User: The target is the ribosomal processing cysteine protease Prp from Clostridia: MTEITVFLKGGKPIGFDAHGHTGYAECGEDIVCAAVSAITQTAAMGVSELVRCPAALEIKYGGLYLMLEKTVKGSKLQQAELILGTMLLGLRSVEQDYSDYLKLTEREV

The starting nanobody, numbered sequentially along its chain, is: QVQLVESGGGLVQAGGSLRLSCAASGFTSSFRFVYWYRQAPGKEREWVAAIAVSTGNTRYADSVKGRFTISRDNAKNTVYLQMNSLKPEDTAVYYCNVIQLGLLRPPGQYWGQGTQVTVSA

The two are predicted to dock like this:
Amino acid sequence: MTEITVFLKGGKPIGFDAHGHTGYAECGEDIVCAAVSAITQTAAMGVSELVRCPAALEIKYGGLYLMLEKTVKGSKLQQAELILGTMLLGLRSVEQDYSDYLKLTEREV
Amino acid sequence: QVQLVESGGGLVQAGGSLRLSCAASGFTSSFRFVYWYRQAPGKEREWVAAIAVSTGNTRYADSVKGRFTISRDNAKNTVYLQMNSLKPEDTAVYYCNVIQLGLLRPPGQYWGQGTQVTVSA
Repeated sequence: MTEITVFLKGGKPIGFDAHGHTGYAECGEDIVCAAVSAITQTAAMGVSELVRCPAALEIKYGGLYLMLEKTVKGSKLQQAELILGTMLLGLRSVEQDYSDYLKLTEREV
Repeated sequence: QVQLVESGGGLVQAGGSLRLSCAASGFTSSFRFVYWYRQAPGKEREWVAAIAVSTGNTRYADSVKGRFTISRDNAKNTVYLQMNSLKPEDTAVYYCNVIQLGLLRPPGQYWGQGTQVTVSA
């Protein structure tokens, strides 16, 4: 089971933590794992390369962690929230169809 | 196999300068971000600077902004950290960190062994 926590501030997404990948094994044989990987990594690319938003980004066995820096404000914050909100819509859609394989948690911080 | 080699550390007097290098064997366009971190004895590792490889966009921690510059040389597959106006509180082991995003593959993170920077009063 893949577990994802999306972190909210004032109801707006500001980060995420993806865990529970099968470790070193490739996601190419697991369509749910591949979908989650593509959605979360694309969001990280958008936040970092398009918005150029300061964020902590870590990668461990089993997942990707991203958190916007607390100093982020204004239009950069709004743009990053939109990208992460789009990611969250995609993840909710995957969970709706594959709830036995993906657990999505939204946590206000 | 990705390997990262930091170099350029050493002993320098306060107010001095050093340039750190992070050379990657196997460093390719699939690597998206290069980070510099540092860790002083008895302290937690802290982020220092970042560069997005594809765009050249840079970011800095407030503690080093205006003094440190991260840059890249694509021909040499190397990222640099130019450290100016060094202070004793900059004393730490400096680590290069490379993040690889592959979409349908697990993301990867690679660390070098570190290079010691010592700034004497």

Advisor: All structures and binding outcomes here come from computation, not from experimental measurement.

User: What does F33Y in the binder's CDR1 do?

Advisor: It ranks higher and becomes the current lead. The ring still rests against the target's S48, E49 and L57, and its new hydroxyl adds a hydrogen bond to E49. That suggests this partly polar patch suits an aromatic with a polar tip.

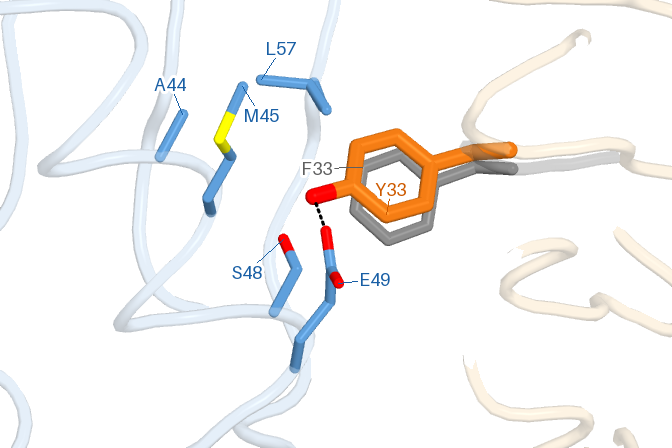
F33Y beside target S48, E49 and L57, with the old side chain gray, the new one orange and target residues blue. Only one of the repeated predictions is pictured each time, with dashes for its possible hydrogen bonds; the text goes by what most predictions agree on, which may be fewer bonds.

User: And S54A, in CDR2?

Advisor: The rank holds steady, so the lead keeps serine. Alanine gives up a hydrogen bond to the target's E49 and only grazes it, so that bond seems dispensable.

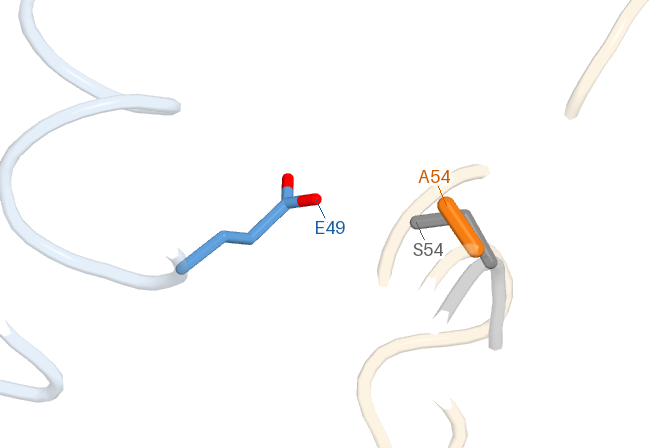
S54A beside target E49.

User: What about Y33H/A52G?

Advisor: The pair ranks far lower. Histidine still hydrogen-bonds to the target's E49 but loses tyrosine's packing on S48, E49 and L57. Position 52, in CDR2, hardly reaches the target either way. Binder R32 also loses its hold on target M45 and E49. Lost packing may contribute, though neither mutation is isolated.

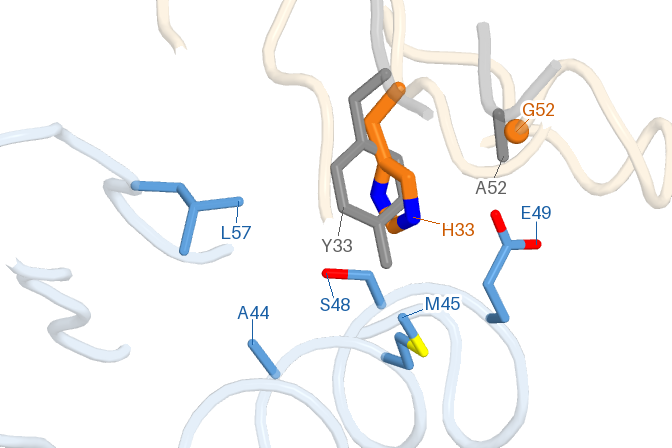
Y33H/A52G near target S48, E49 and L57.

User: How does R32I/N57D/R105D fare?

Advisor: It ranks about level and is set aside. In CDR1, isoleucine loses arginine's packing on target M45 and salt bridge to E49, while binder F31 picks up contact with both. D57 in CDR2 gains a salt bridge to target R52, and position 105 in CDR3 still bonds through its backbone. Gains and losses may cancel.

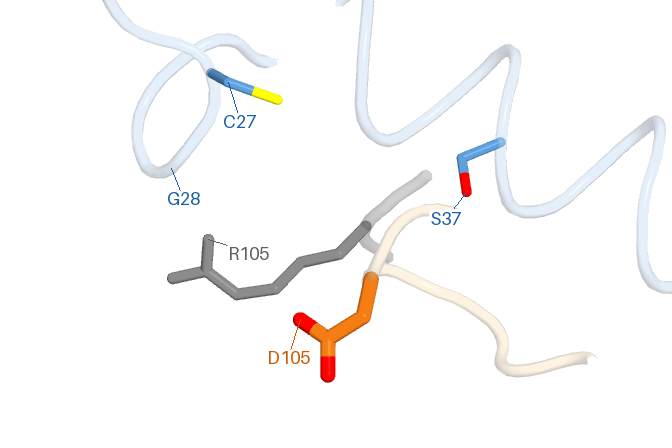
R105D near target C27, G28 and S37.

User: What happens with T55V/G102N/R105A?

Advisor: This set ranks higher, and all three mutations carry forward. V55 in CDR2 packs against the target's E49, which threonine only brushed. CDR3 positions 102 and 105 keep their backbone bonds to target Q41. Binder R59 gains a bond to the target's A55 backbone and a salt bridge to E69. No single mutation can take the credit.

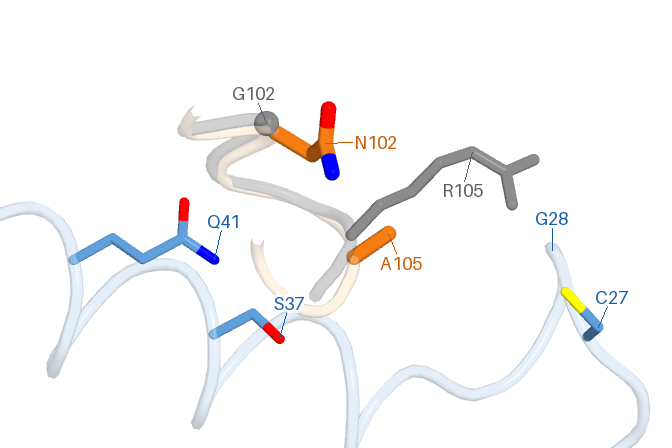
R105A and G102N near target S37 and Q41.

User: And reverting with A105R?

Advisor: The rank is essentially unchanged, and alanine stays. Both residues bond to target Q41 through the backbone, so the previous gain probably comes from the other two mutations.

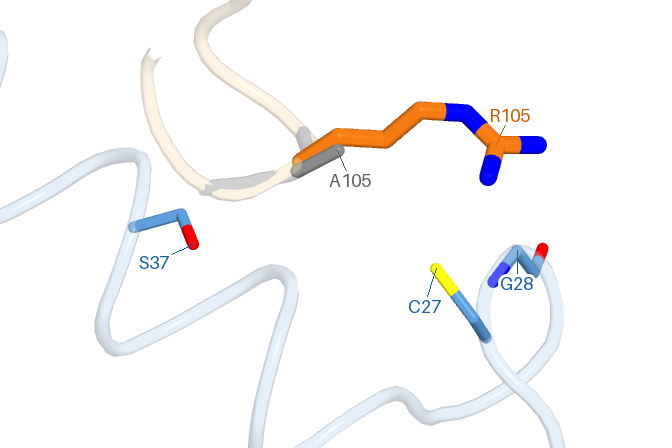
A105R near target C27, G28 and S37.

User: What comes of R32S/Y33I/A52G/P107T?

Advisor: It ranks far lower, with no reliable model of the complex. In the current lead, R32 and Y33 cover the target's M45, S48, E49 and L57, while P107 in CDR3 lies against Q41, I59 and L64. Disturbing both patches may be too much, but the new contacts are unknown.

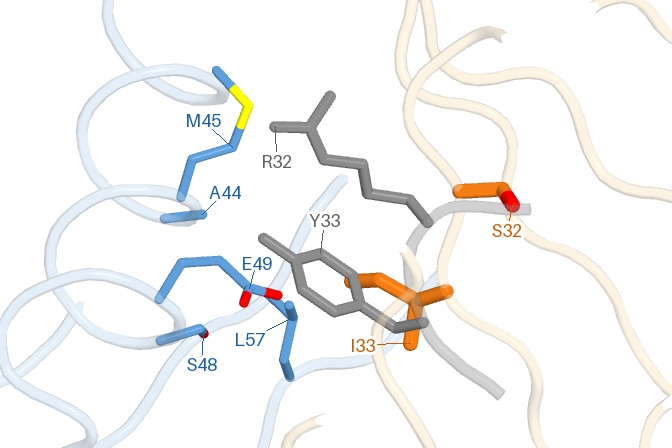
Y33I and R32S with target M45, S48, E49 and L57.

User: What does A52K do alone?

Advisor: It ranks lower. Lysine reaches the target's S48, where alanine makes no stable contact, but binder Y33 loses S48, R59 loses its bond to target A55, and I99 comes off target L57. The long, charged side chain probably crowds its neighbours.

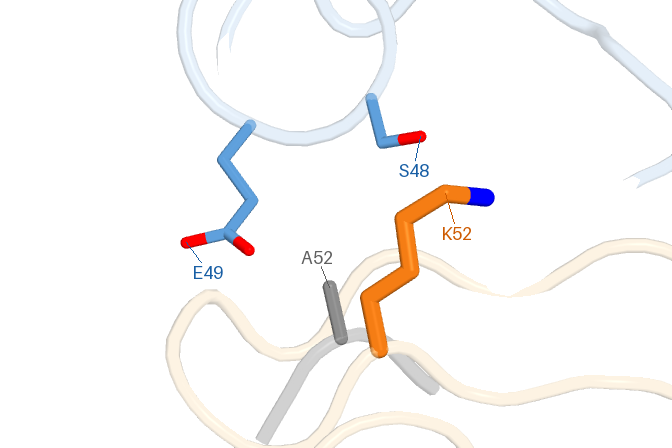
A52K beside target S48 and E49.

User: How about L101F in CDR3?

Advisor: Phenylalanine ranks higher and joins the lead. It keeps leucine's contacts with Q41 and M45 on the target's helix and adds A44 and L64. The broader ring appears to fill this largely nonpolar patch more fully.

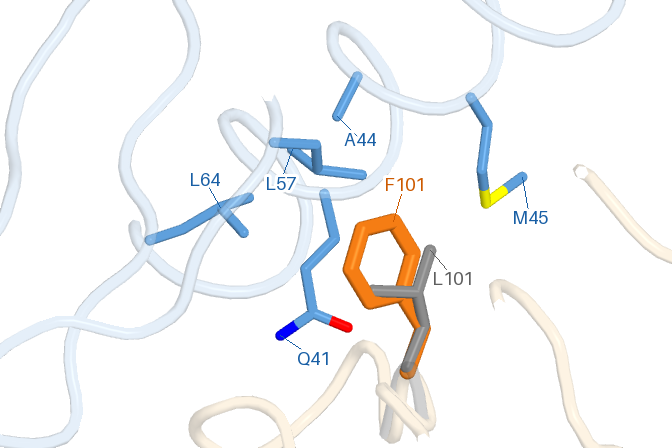
L101F among target Q41, A44, M45 and L64.

User: Where does S30G/A52V/N57D/G108R land?

Advisor: It ranks higher, making it the current lead. V52 touches the target's S48 without the losses seen with lysine. D57 forms a salt bridge to target R52, which asparagine scarcely reached. Positions 30 and 108 stay off the target. The new contacts plausibly help, although the four mutations are not separated.

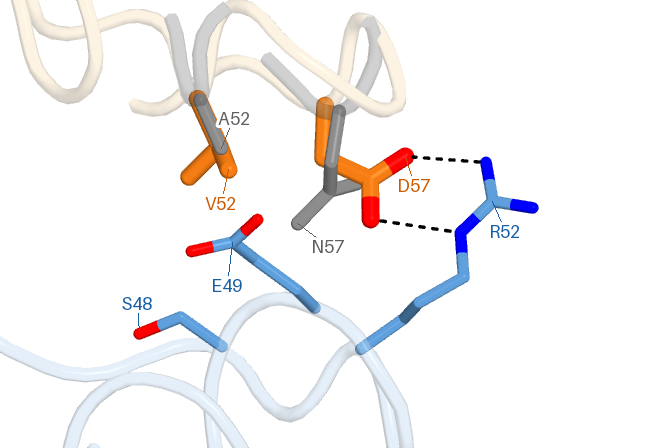
N57D and A52V near target S48, E49 and R52.

User: What about Y33H/R59D?

Advisor: Together they rank lower. Histidine keeps only target L57, losing S48 and E49. In CDR2, aspartate gives up arginine's contacts with target P54, A55 and E69, and puts a negative charge near E69. Lost packing and repulsion could both contribute.

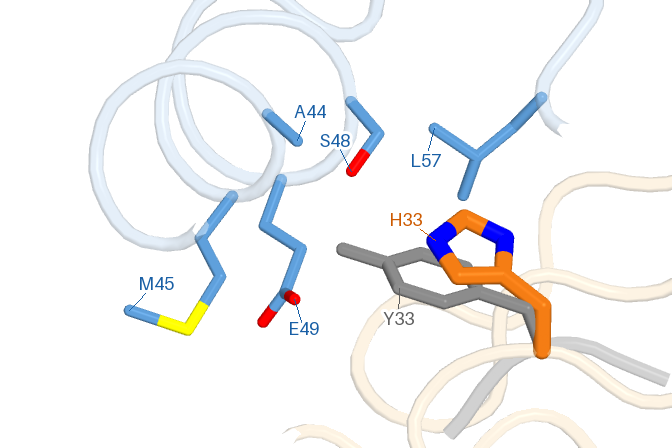
Y33H near target S48, E49 and L57.

User: And S54D/I99V/F101S/L103M?

Advisor: This ranks far lower and yields no trustworthy binding pose. It removes the F101 ring, shortens I99 where it lies on target E58 and I59, and alters L103, whose backbone bonds to target A38 and Q41. It also replaces a hydrogen-bond partner of target E49 with an acid. Any of these could be responsible.

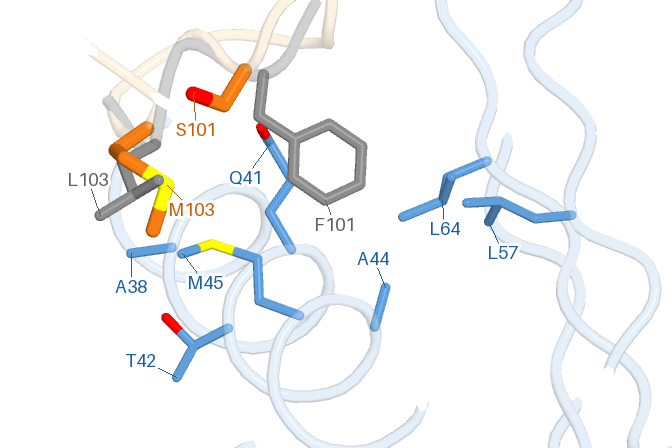
L103M and F101S with target A38, Q41, M45 and L64.

User: How does Y35W, in CDR1, compare?

Advisor: It ranks lower. Tyrosine hydrogen-bonds to the backbone of the target's L57, whereas tryptophan only leans on that residue. Extra bulk seems a poor substitute for a hydroxyl that meets the target's strand.

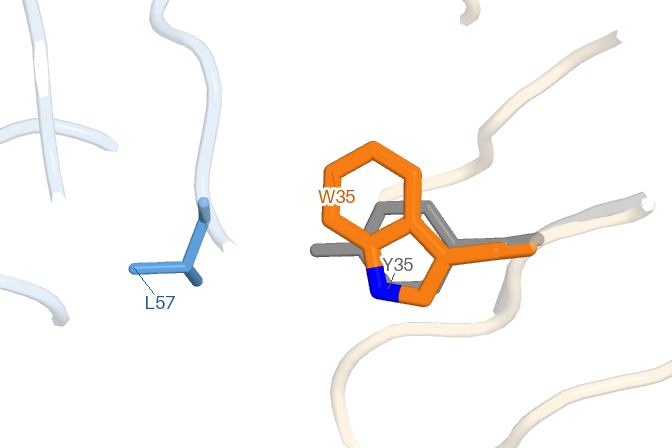
Y35W beside target L57.

User: What does R32Q/P107Q give?

Advisor: The ranking is a tie, so the lead stands. Q32 loses the target's M45 and E49. Q107 keeps proline's packing on target I59 and L64 and adds hydrogen bonds to Q41 and the G62 backbone, which may offset that loss.

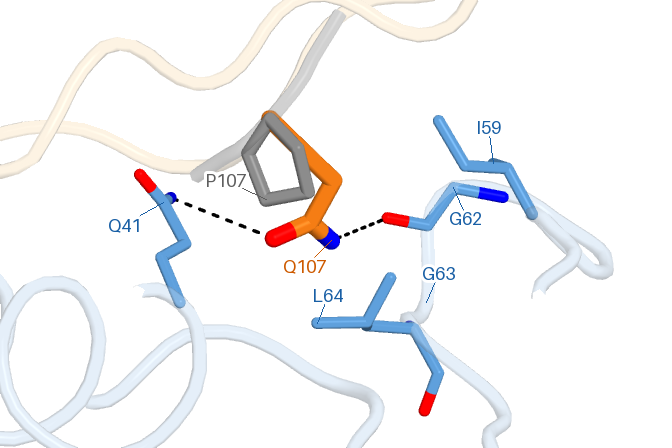
P107Q among target Q41, I59, G62 and L64.

User: And N102S?

Advisor: It ranks about the same, and asparagine stays. Serine makes the same backbone bond to target Q41, as glycine did, so the side chain appears secondary.

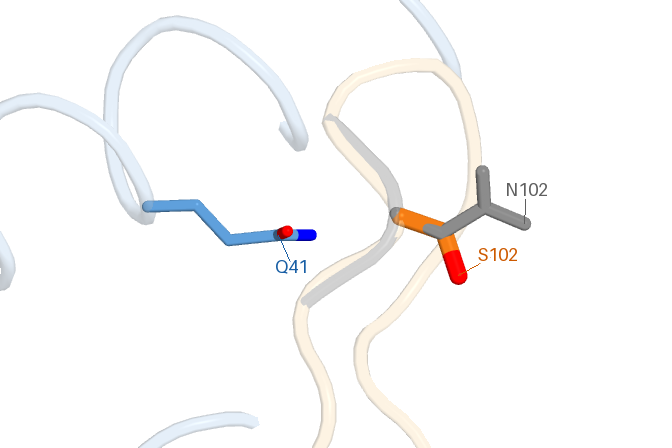
N102S beside target Q41.

User: What about F31I in CDR1?

Advisor: The rank barely moves, and the mutation is not kept. Neither side chain makes lasting contact with the target in this background, which may explain the indifference.

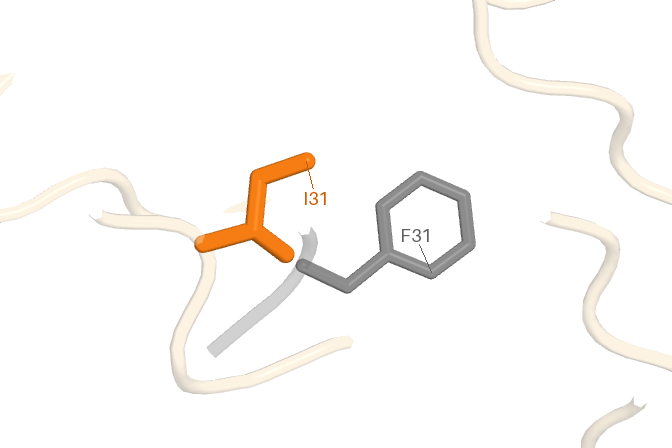
F31I, with no target residue close enough to draw.

User: How does V34A/V53L do?

Advisor: It ranks higher and becomes the current lead. Neither position, in CDR1 and CDR2 respectively, touches the target before or after. Binder Y33 switches its hydrogen bond from target E49 to S48, L103 gains packing on Q41, and V55 loses its E49 contact and its backbone bond to R52. The loops may settle differently, but the contacts do not clearly explain the gain.

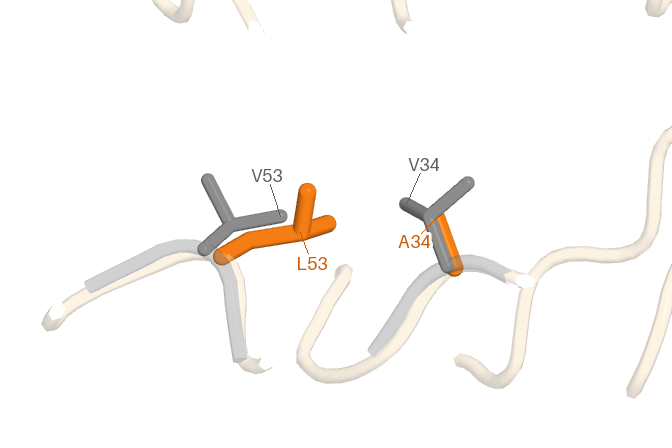
V34A/V53L, with no target residue close enough to draw.

User: What happens with R59H?

Advisor: It ranks level, and arginine stays. Histidine keeps target P54 but loses A55 and the E69 salt bridge. Those contacts therefore seem optional, so the drop with Y33H/R59D more likely reflects the acid or the loss of tyrosine.

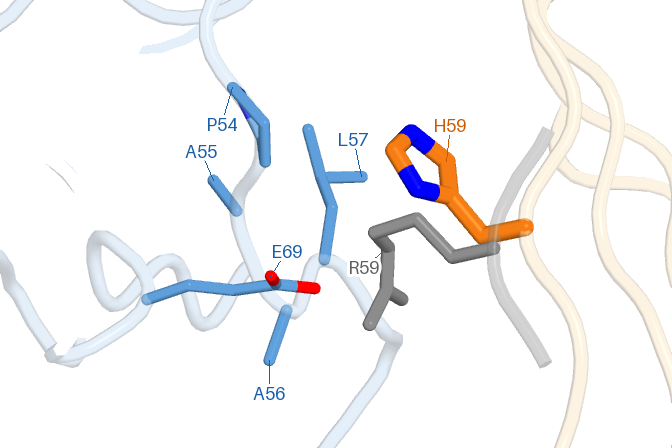
R59H near target P54, A55 and E69.

User: And Y33R/Y35D/V55W/L104R?

Advisor: The rank is about the same, so none is adopted. R33 keeps target L57 and trades S48 for a bond to the A55 backbone. D35 loses the bond to L57. W55 keeps target R52 and adds packing and a hydrogen bond at E49, while position 104 in CDR3 stays marginal. The new contacts may compensate for the lost ones.

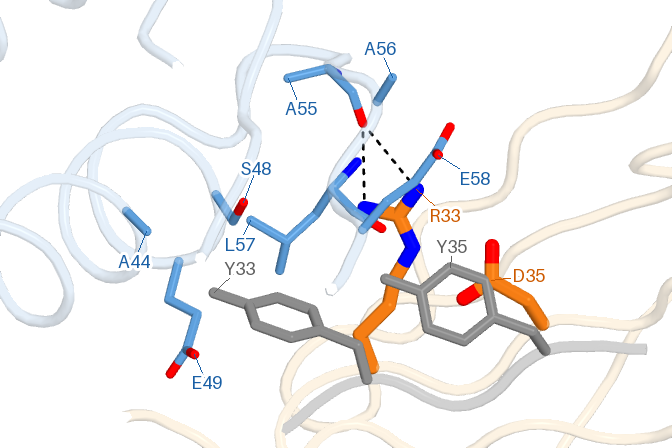
Y33R and Y35D near target S48, A55 and L57.

User: Which design is best overall, and what does this target want?

Advisor: The lead from the V34A/V53L step ranks far higher than the start, with a confidently predicted interface: QVQLVESGGGLVQAGGSLRLSCAASGFTSGFRYAYWYRQAPGKEREWVAAIVLSVGDTRYADSVKGRFTISRDNAKNTVYLQMNSLKPEDTAVYYCNVIQFNLLAPPRQYWGQGTQVTVSA

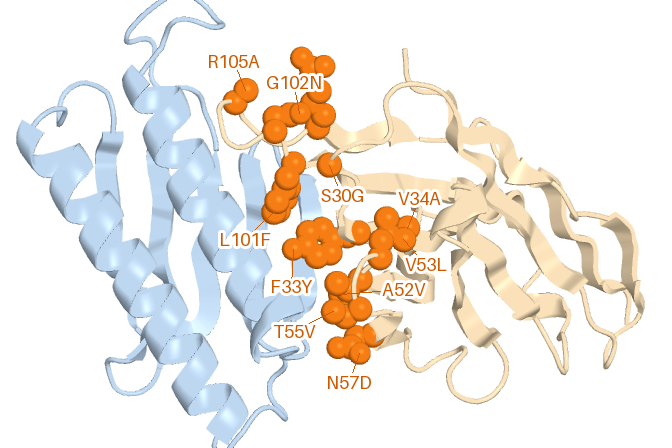
The final complex, with the target pale blue, the binder pale orange and side chains that differ from the start as orange spheres.

The predictions favor two aromatics, each supported by a single mutation: binder F101 against target Q41, A44, M45 and L64, and binder Y33 against target S48 and L57. Tyrosine also beats tryptophan at binder position 35, where it bonds to the target's L57 backbone.

CDR3 grips target S37, A38 and Q41 through the backbone of positions 102, 103 and 105, and the side chains at 102 and 105 can vary. Binder I99 and P107 provide nonpolar cover for target I59. In CDR2, compact valines at 52 and 55 and an aspartate at 57 facing target R52 all arrive in higher-ranking combinations. The salt bridges from binder R32 and R59 look replaceable.

The predictions disfavor lysine at 52 and, less certainly because they come with other mutations, histidine at 33, glycine at 52 and an acid at 59 near target E69. Changing several packing residues at once also risks losing the predicted pose altogether.